# Reading a nanobody interface on UDP-N-acetylglucosamine kinase

The target is UDP-N-acetylglucosamine kinase from Cyanophyceae, possibly a single domain of the enzyme. The site is a surface of helices and loops that mixes charged side chains with hydrophobic ones.

Target sequence: MTAATPILTVIAGSNGSGKSTFTRYTQETLGVPVIDPDLEARIIRPDAPETAAIAGGKQALLRARSYLANNESFAVETTLSGNTYLKMMTQAKQKGWQVALLNE

Starting nanobody (VHH, 113 residues): EVQLVESGGGVVQPGGSLRLSCVASRIMASRFYLAWYRQTPGNQRDWLATIDGKTYKFYADSVKGRFTVSRDNAKNTVYLQMNSLRPEDTALYYCRDYFFSYWGQGTLVTVSS

Modelled complex:
Amino acid sequence: MTAATPILTVIAGSNGSGKSTFTRYTQETLGVPVIDPDLEARIIRPDAPETAAIAGGKQALLRARSYLANNESFAVETTLSGNTYLKMMTQAKQKGWQVALLNE
Amino acid sequence: EVQLVESGGGVVQPGGSLRLSCVASRIMASRFYLAWYRQTPGNQRDWLATIDGKTYKFYADSVKGRFTVSRDNAKNTVYLQMNSLRPEDTALYYCRDYFFSYWGQGTLVTVSS
């Protein structure tokens, strides 16, 4: 029984400033994807990322759901208000995942 | 420094298919996180598809079901398979690793009857 239990880390209260280099380093070094809605907005609208905040948030959620469905540990920096990631944390716990919530 | 080179563009009739290639110059297997875009004159670049380092794939609604992104890590290459092409798919196509800040020259796709 050596399989690692997946972990979902939710970084709440972050405003996303200064995060892109740290997020990339964390993802590449620790092997844990860090989902960042602001980076998703830059992917979707590289020439005008400020116009893609809603689309960036939607992509972040789709990516998170894919990792959860495939038992891949991940972290997410949420800039969204509301219960979406709270529901996801509950779902992860029901699947036997470890769940961590970090505040800034 | 990583260089990305797009190729495989050309002229096809509506309903046709093309496969575009994006070749990376260096080590990309574990860090290769690439998106495809297209641009028509006078317009911003439109995002089409992303393949991430875990090989999960994401598509814009406008191309979902017609375009498929894939990767071959042994060749440091990411592909965009384009099927059921339409005249509105005519554009200059780019790939980009979004951890880098540069654009290549792109590869031109023309769909005309």

All structures and binding effects here are computed, and none has been measured. Numbering runs sequentially along each chain and follows no antibody scheme. Every mutation is in the binder, and each mutant is compared with the reference, the best design up to that point.

At the start, the binder's framework residues Y37, W47 and W103 cover the target's I43, I44 and P46. CDR2 faces the target's R63, Y67 and E72, while CDR3 reaches its L39 and I43.

## 1. F58D

F58D, in CDR2, likely leaves complex formation unaffected. The phenylalanine rests against the target's R63, whereas the aspartate hydrogen-bonds to the target's Q59. The binder's Y33 gains contacts and its Y56 loses some, so the exchanges may cancel. F58 stays.

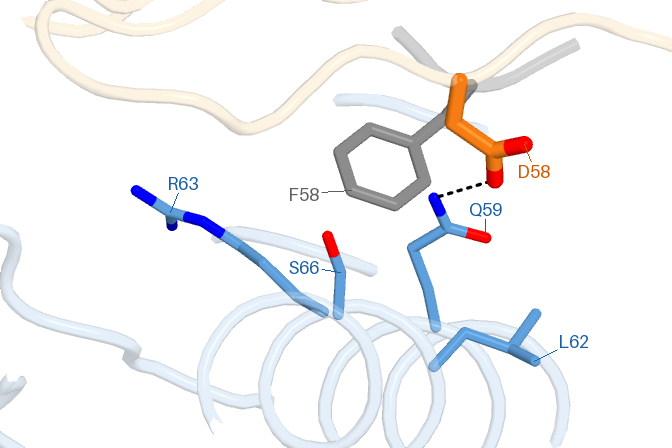
F58D near the target's Q59, L62, R63 and S66, with the old side chain gray, the new one orange and target residues blue. Dashes in these pictures mark polar contacts in a single prediction; some don't hold up in repeat predictions, and the text doesn't count them.

## 2. D52E and F99Y

Checked in silico, D52E in CDR2 with F99Y in CDR3 looks like an upgrade. E52 keeps the aspartate's salt bridge to the target's R63 and hydrogen bond to its Y67. Y99 settles against the target's R24, which F99 only grazes, and the binder's R31 gains a salt bridge to the target's E72. Neither mutation can be credited alone, and both enter the reference.

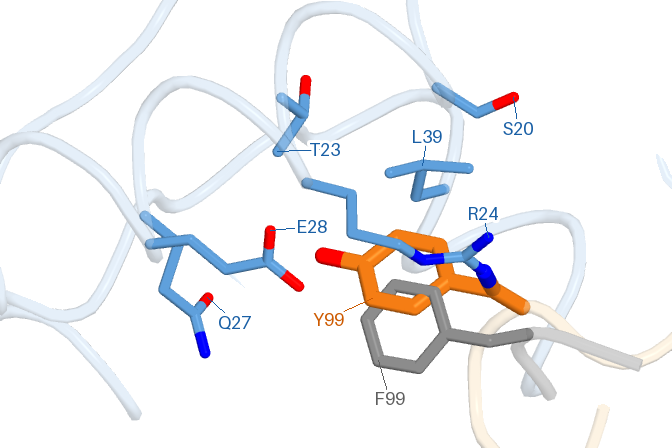
F99Y with the target's S20, T23, R24, Q27, E28 and L39.

## 3. F58L

The F58L variant shows poorer predicted binding. In the reference, F58 spans the target's Q59, L62 and R63, but leucine reaches only Q59. The binder's Y56 also lets go of the target's E72. Lost coverage may contribute, though aspartate's tolerance here argues against size as the whole explanation. F58 is kept.

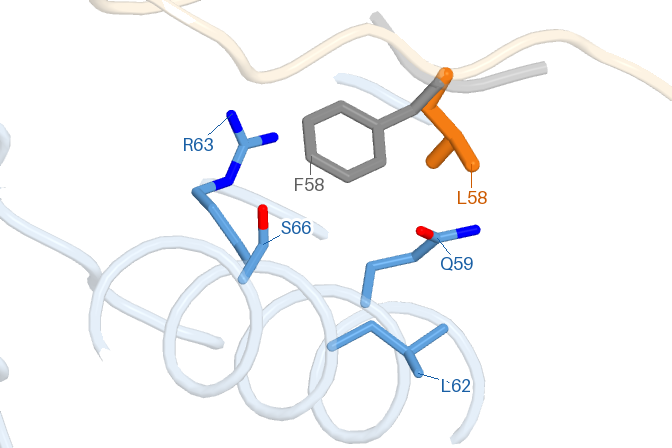
F58L beside the target's Q59, L62, R63 and S66.

## 4. Y33E

With Y33E, in CDR1, modelled target engagement is comparable to the reference. The tyrosine hydrogen-bonds to the target's E40 and R63 and leans on I43 and R63. Glutamate replaces all this with a salt bridge to R63, which plausibly compensates for the ring. The mutation is not carried forward.

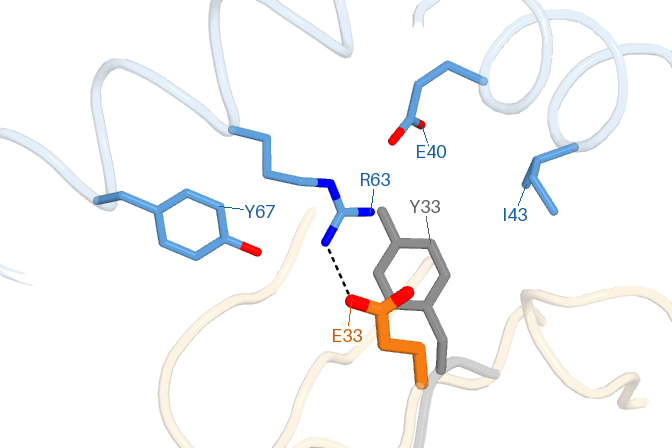
Y33E among the target's E40, I43, R63 and Y67.

## 5. Y56D

Y56D, in CDR2, likely disfavors complex formation strongly. Y56 lies across the target's S66, Y67 and E72 and hydrogen-bonds to E72. The mutant has no reliable pose to inspect, but repulsion between the new carboxylate and E72 is a reasonable guess. The reference stands.

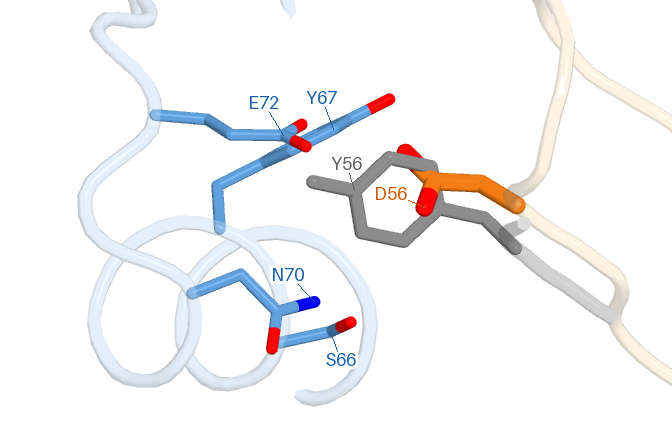
Y56D with the target's S66, Y67, N70 and E72.

## 6. R31V

R31V, in CDR1, comes out of the calculation as a downgrade. The arginine touches the target's P33 and forms a salt bridge with its E72. Valine, short and uncharged, makes no lasting contact, which probably accounts for the loss in this pose. R31 remains.

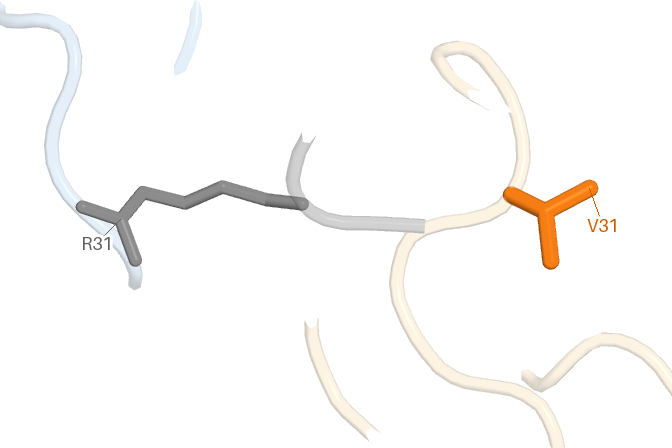
R31V, with the old binder laid onto the new pose and no target residue close enough to draw.

## 7. Y98W

The Y98W variant, in CDR3, shows essentially unchanged predicted binding. Tyrosine covers the target's L39 and I43, while tryptophan covers I43 and P46. The larger ring seems to trade one hydrophobic neighbor for another, and the reference keeps Y98.

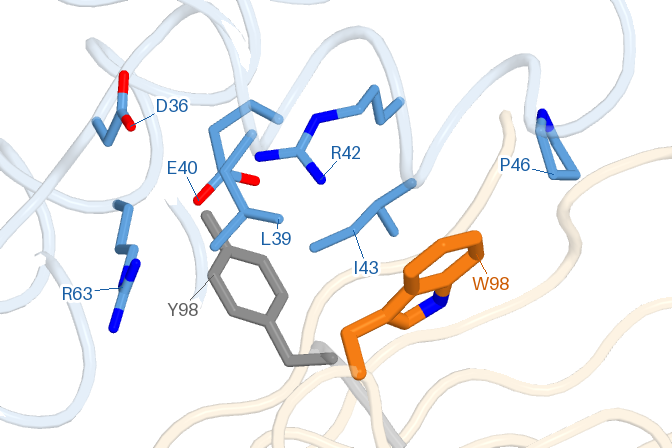
Y98W near the target's D36, L39, E40, R42, I43, P46 and R63.

## 8. R31L and Y99N

With R31L in CDR1 and Y99N in CDR3, modelled engagement falls below the reference. L31 gives up the arginine's contacts with the target's P33 and E72, and N99 loses the tyrosine's contact with its R24. Neither finds a steady replacement. The result echoes R31V, but the cost cannot be divided between the mutations, and both are dropped.

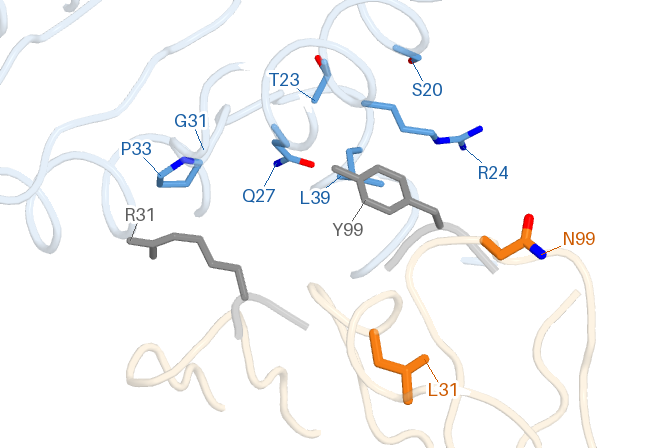
Y99N and R31L with the target's S20, T23, R24, Q27, G31, P33 and L39.

## 9. F100E

F100E, in CDR3, likely favors complex formation. The phenylalanine has no stable partner, whereas glutamate forms a salt bridge with the target's R24. The binder's D97 now pairs with R24 too, and its Y33 hydrogen-bonds to the target's Q27. An idle hydrophobic group has apparently become a useful complementary charge. This mutant becomes the reference.

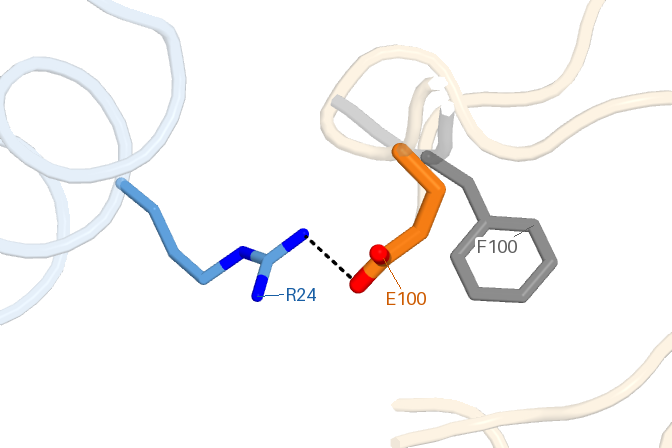
F100E and the target's R24.

## 10. E52R

In silico, E52R in CDR2 looks like a severe downgrade. E52 pairs with the target's R63 and both touches and hydrogen-bonds to its Y67. No trustworthy pose emerges with arginine. Reversing the charge would remove the salt bridge and set two positive groups together, which probably explains why acids fare better here. E52 stays.

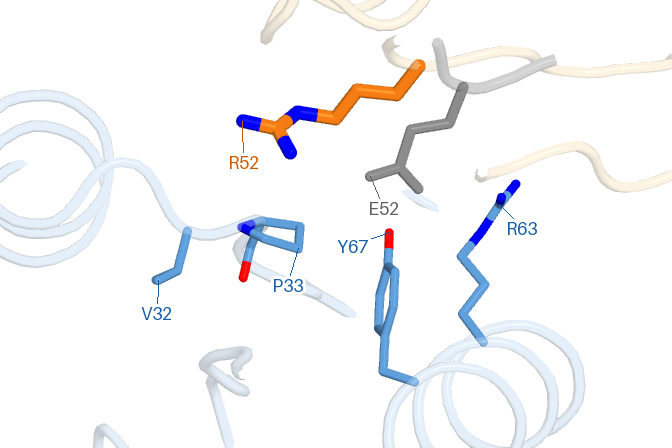
E52R near the target's V32, P33, R63 and Y67.

## 11. F58W

The F58W variant shows about the same predicted binding. Like phenylalanine, tryptophan contacts the target's Q59 and R63, but it exchanges L62 for S66, to which it also hydrogen-bonds. An extra hydrogen bond need not bring a net gain, and F58 is retained.

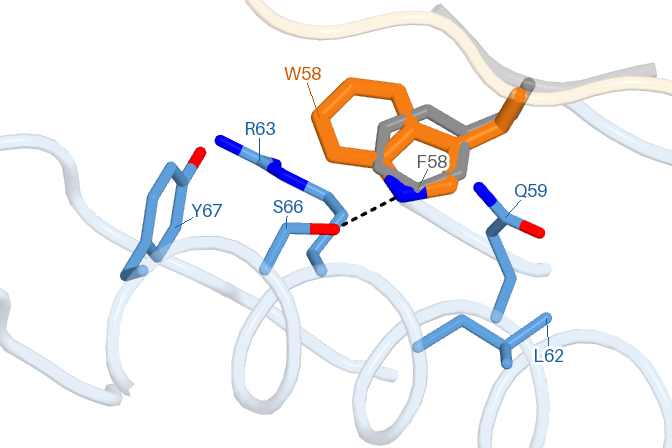
F58W alongside the target's Q59, L62, R63, S66 and Y67.

## 12. Y33L

Y33L reduces modelled engagement relative to the reference. Y33 now lies against the target's Q27 and hydrogen-bonds to it, while leucine merely brushes the target's I43 and R63. The binder's Y99 also loses hold of the target's S20. Given that glutamate was tolerated earlier, leucine's lack of a polar group may be the problem. Y33 is kept.

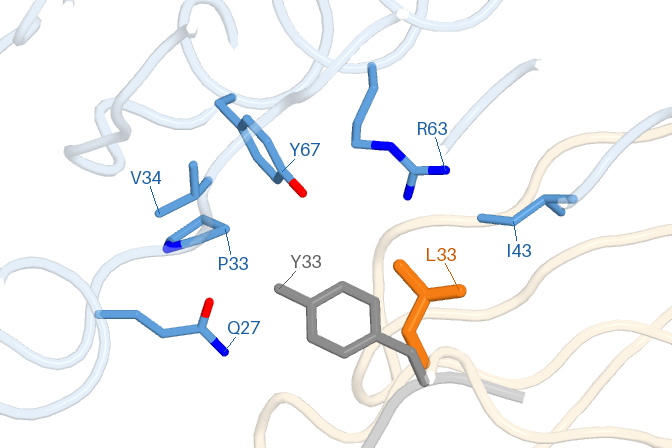
Y33L with the target's Q27, P33, V34, I43, R63 and Y67.

## 13. R96P

R96P, at the base of CDR3, likely disfavors complex formation. The arginine only skims the target's R42 and P46, and proline makes no steady contact, so direct interactions explain little. Proline may constrain the loop's backbone, and the binder's Y33 does lose the target's Q27. The reference is unchanged.

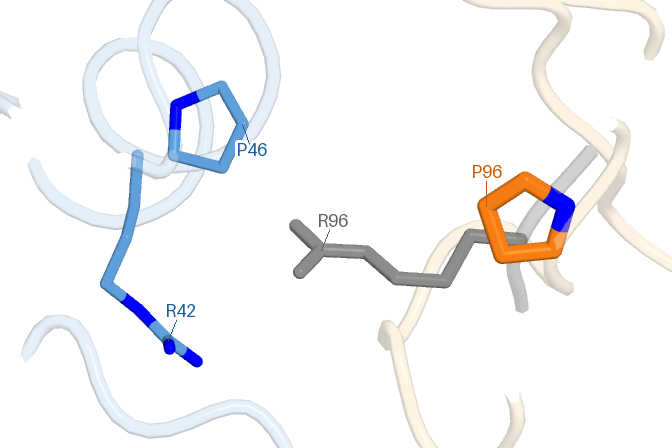
R96P near the target's R42 and P46.

## 14. Y56G

Checked in silico, Y56G in CDR2 looks like an upgrade. The tyrosine contacts the target's S66, Y67 and E72 and hydrogen-bonds to N70 and E72, whereas glycine hardly reaches the surface. However, the binder's K54 now meets E72 and forms a backbone hydrogen bond with it, while its R31 leaves E72 and P33.

Glycine may let the loop seat differently, without placing an acid beside E72 as aspartate would. G56 joins the reference.

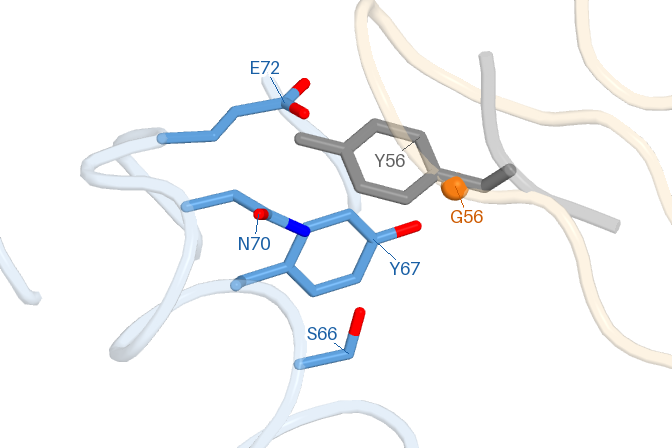
Y56G beside the target's S66, Y67, N70 and E72.

## 15. T55Y and Y99W

The variant combining T55Y in CDR2 with Y99W in CDR3 shows much poorer predicted binding. Y55 keeps threonine's contact with the target's N70 and backbone hydrogen bond to its E72, but loses the side-chain hydrogen bond to E72. W99 covers the target's T23, R24, Q27 and L39 as Y99 does. It adds a hydrogen bond to Q27, while the binder's Y33 loses its own.

These modest changes do not explain so large a drop or single out either mutation. Neither is kept.

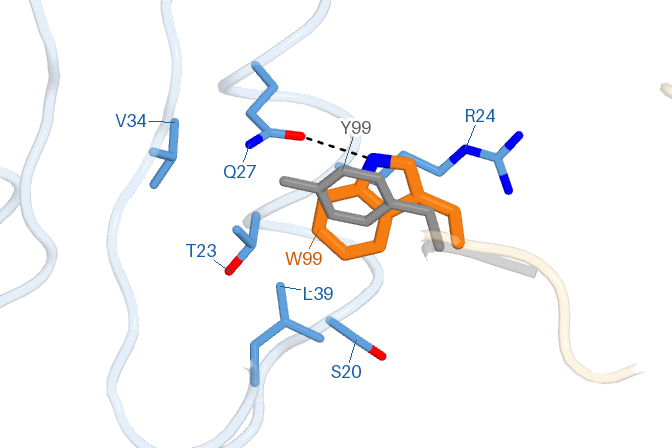
Y99W with the target's S20, T23, R24, Q27, V34 and L39.

## 16. T55G

With T55G, modelled engagement is far below the reference. Threonine touches the target's N70 and hydrogen-bonds to its E72 through both backbone and side chain. Glycine keeps none of this, and the binder's K54 loses its backbone bond to E72 as well. New CDR3 hydrogen bonds do not compensate. T55 probably anchors this part of CDR2, and it stays.

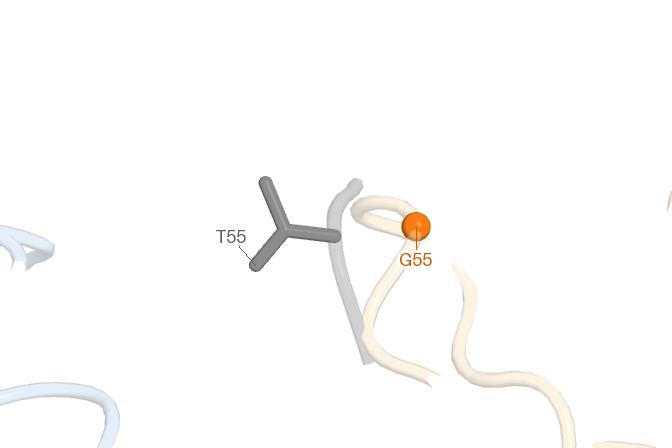
T55G, with the old binder laid onto the new pose and no target residue near enough to draw.

## 17. Y33H and F58V

Y33H in CDR1 with F58V in CDR2 likely disfavors complex formation strongly. In the reference, Y33 engages the target's Q27 and P33, and F58 lies along its R63, S66 and Y67. Both replacements are smaller and might leave these surfaces uncovered, but without a dependable pose the cause is unresolved. Both are discarded.

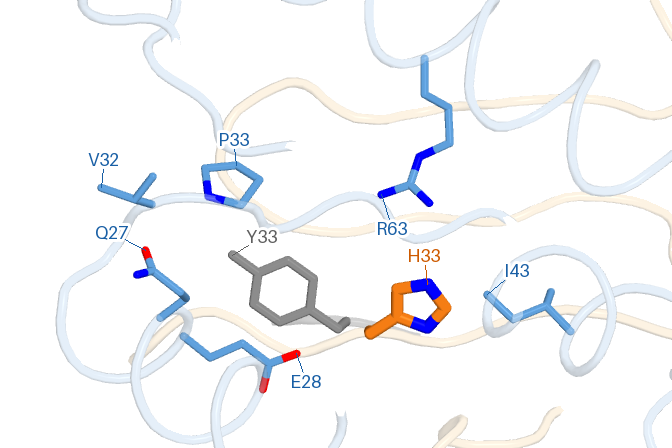
Y33H near the target's Q27, E28, V32, P33, I43 and R63.

## 18. Y33F and G56W

In the calculation, Y33F in CDR1 with G56W in CDR2 looks like a large downgrade. F33 still touches the target's Q27 but loses the hydrogen bond to it and the contact with P33. Unlike glycine, W56 spreads over the target's S66, Y67, N70 and E72 and hydrogen-bonds to E72. Yet the binder's K54 loses E72 and its T55 loses N70. The missing hydroxyl, the added bulk or both could be responsible, and neither mutation is adopted.

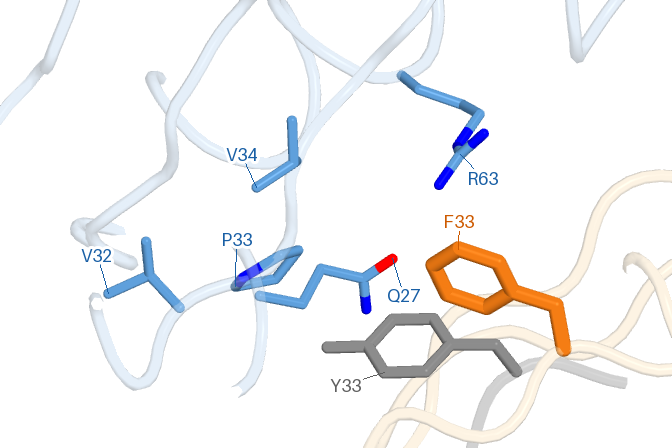
Y33F with the target's Q27, V32, P33, V34 and R63.

## What the predictions favor

The best design is mutant 14, which carries D52E, Y56G, F99Y and F100E. Its modelled interface is confident, and it is predicted to bind far better than the starting nanobody.

Final sequence: EVQLVESGGGVVQPGGSLRLSCVASRIMASRFYLAWYRQTPGNQRDWLATIEGKTGKFYADSVKGRFTVSRDNAKNTVYLQMNSLRPEDTALYYCRDYYESYWGQGTLVTVSS

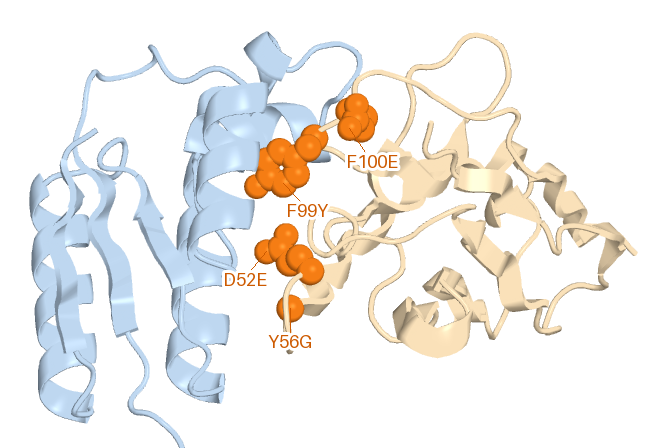
The final complex, with the target pale blue, the binder pale orange and side chains that differ from the start as orange spheres.

The predictions favor acids opposite the target's arginines. The binder's E52 pairs with the target's R63, despite lying near the target's E40, and its D97 and E100 pair with the target's R24. Around the target's E72, they favor a compact CDR2, with a backbone hydrogen bond from K54, the small hydroxyl side chain of T55 and glycine at 56.

Aromatic residues supply much of the remaining surface. The binder's Y99 covers the target's T23, R24, Q27 and L39, and its Y33 offers a ring and a hydroxyl to the target's Q27. Binder positions 58 and 98 accept tryptophan without predicted gain, and 58 and 33 each tolerated an acid in earlier references. The framework's Y37, W47 and W103 still cover the target's hydrophobic I43, I44 and P46, and binder R45 pairs with target D47, though none of these was varied.

The changes to avoid in the binder are a positive charge at 52, aspartate at 56, glycine at 55, proline at 96 and leucine at 33 or 58. Valine at 31 is also unfavorable, at least while R31 reaches the target's E72. Added bulk at 55, 56 or 99 is suspect, but was tried only alongside other mutations.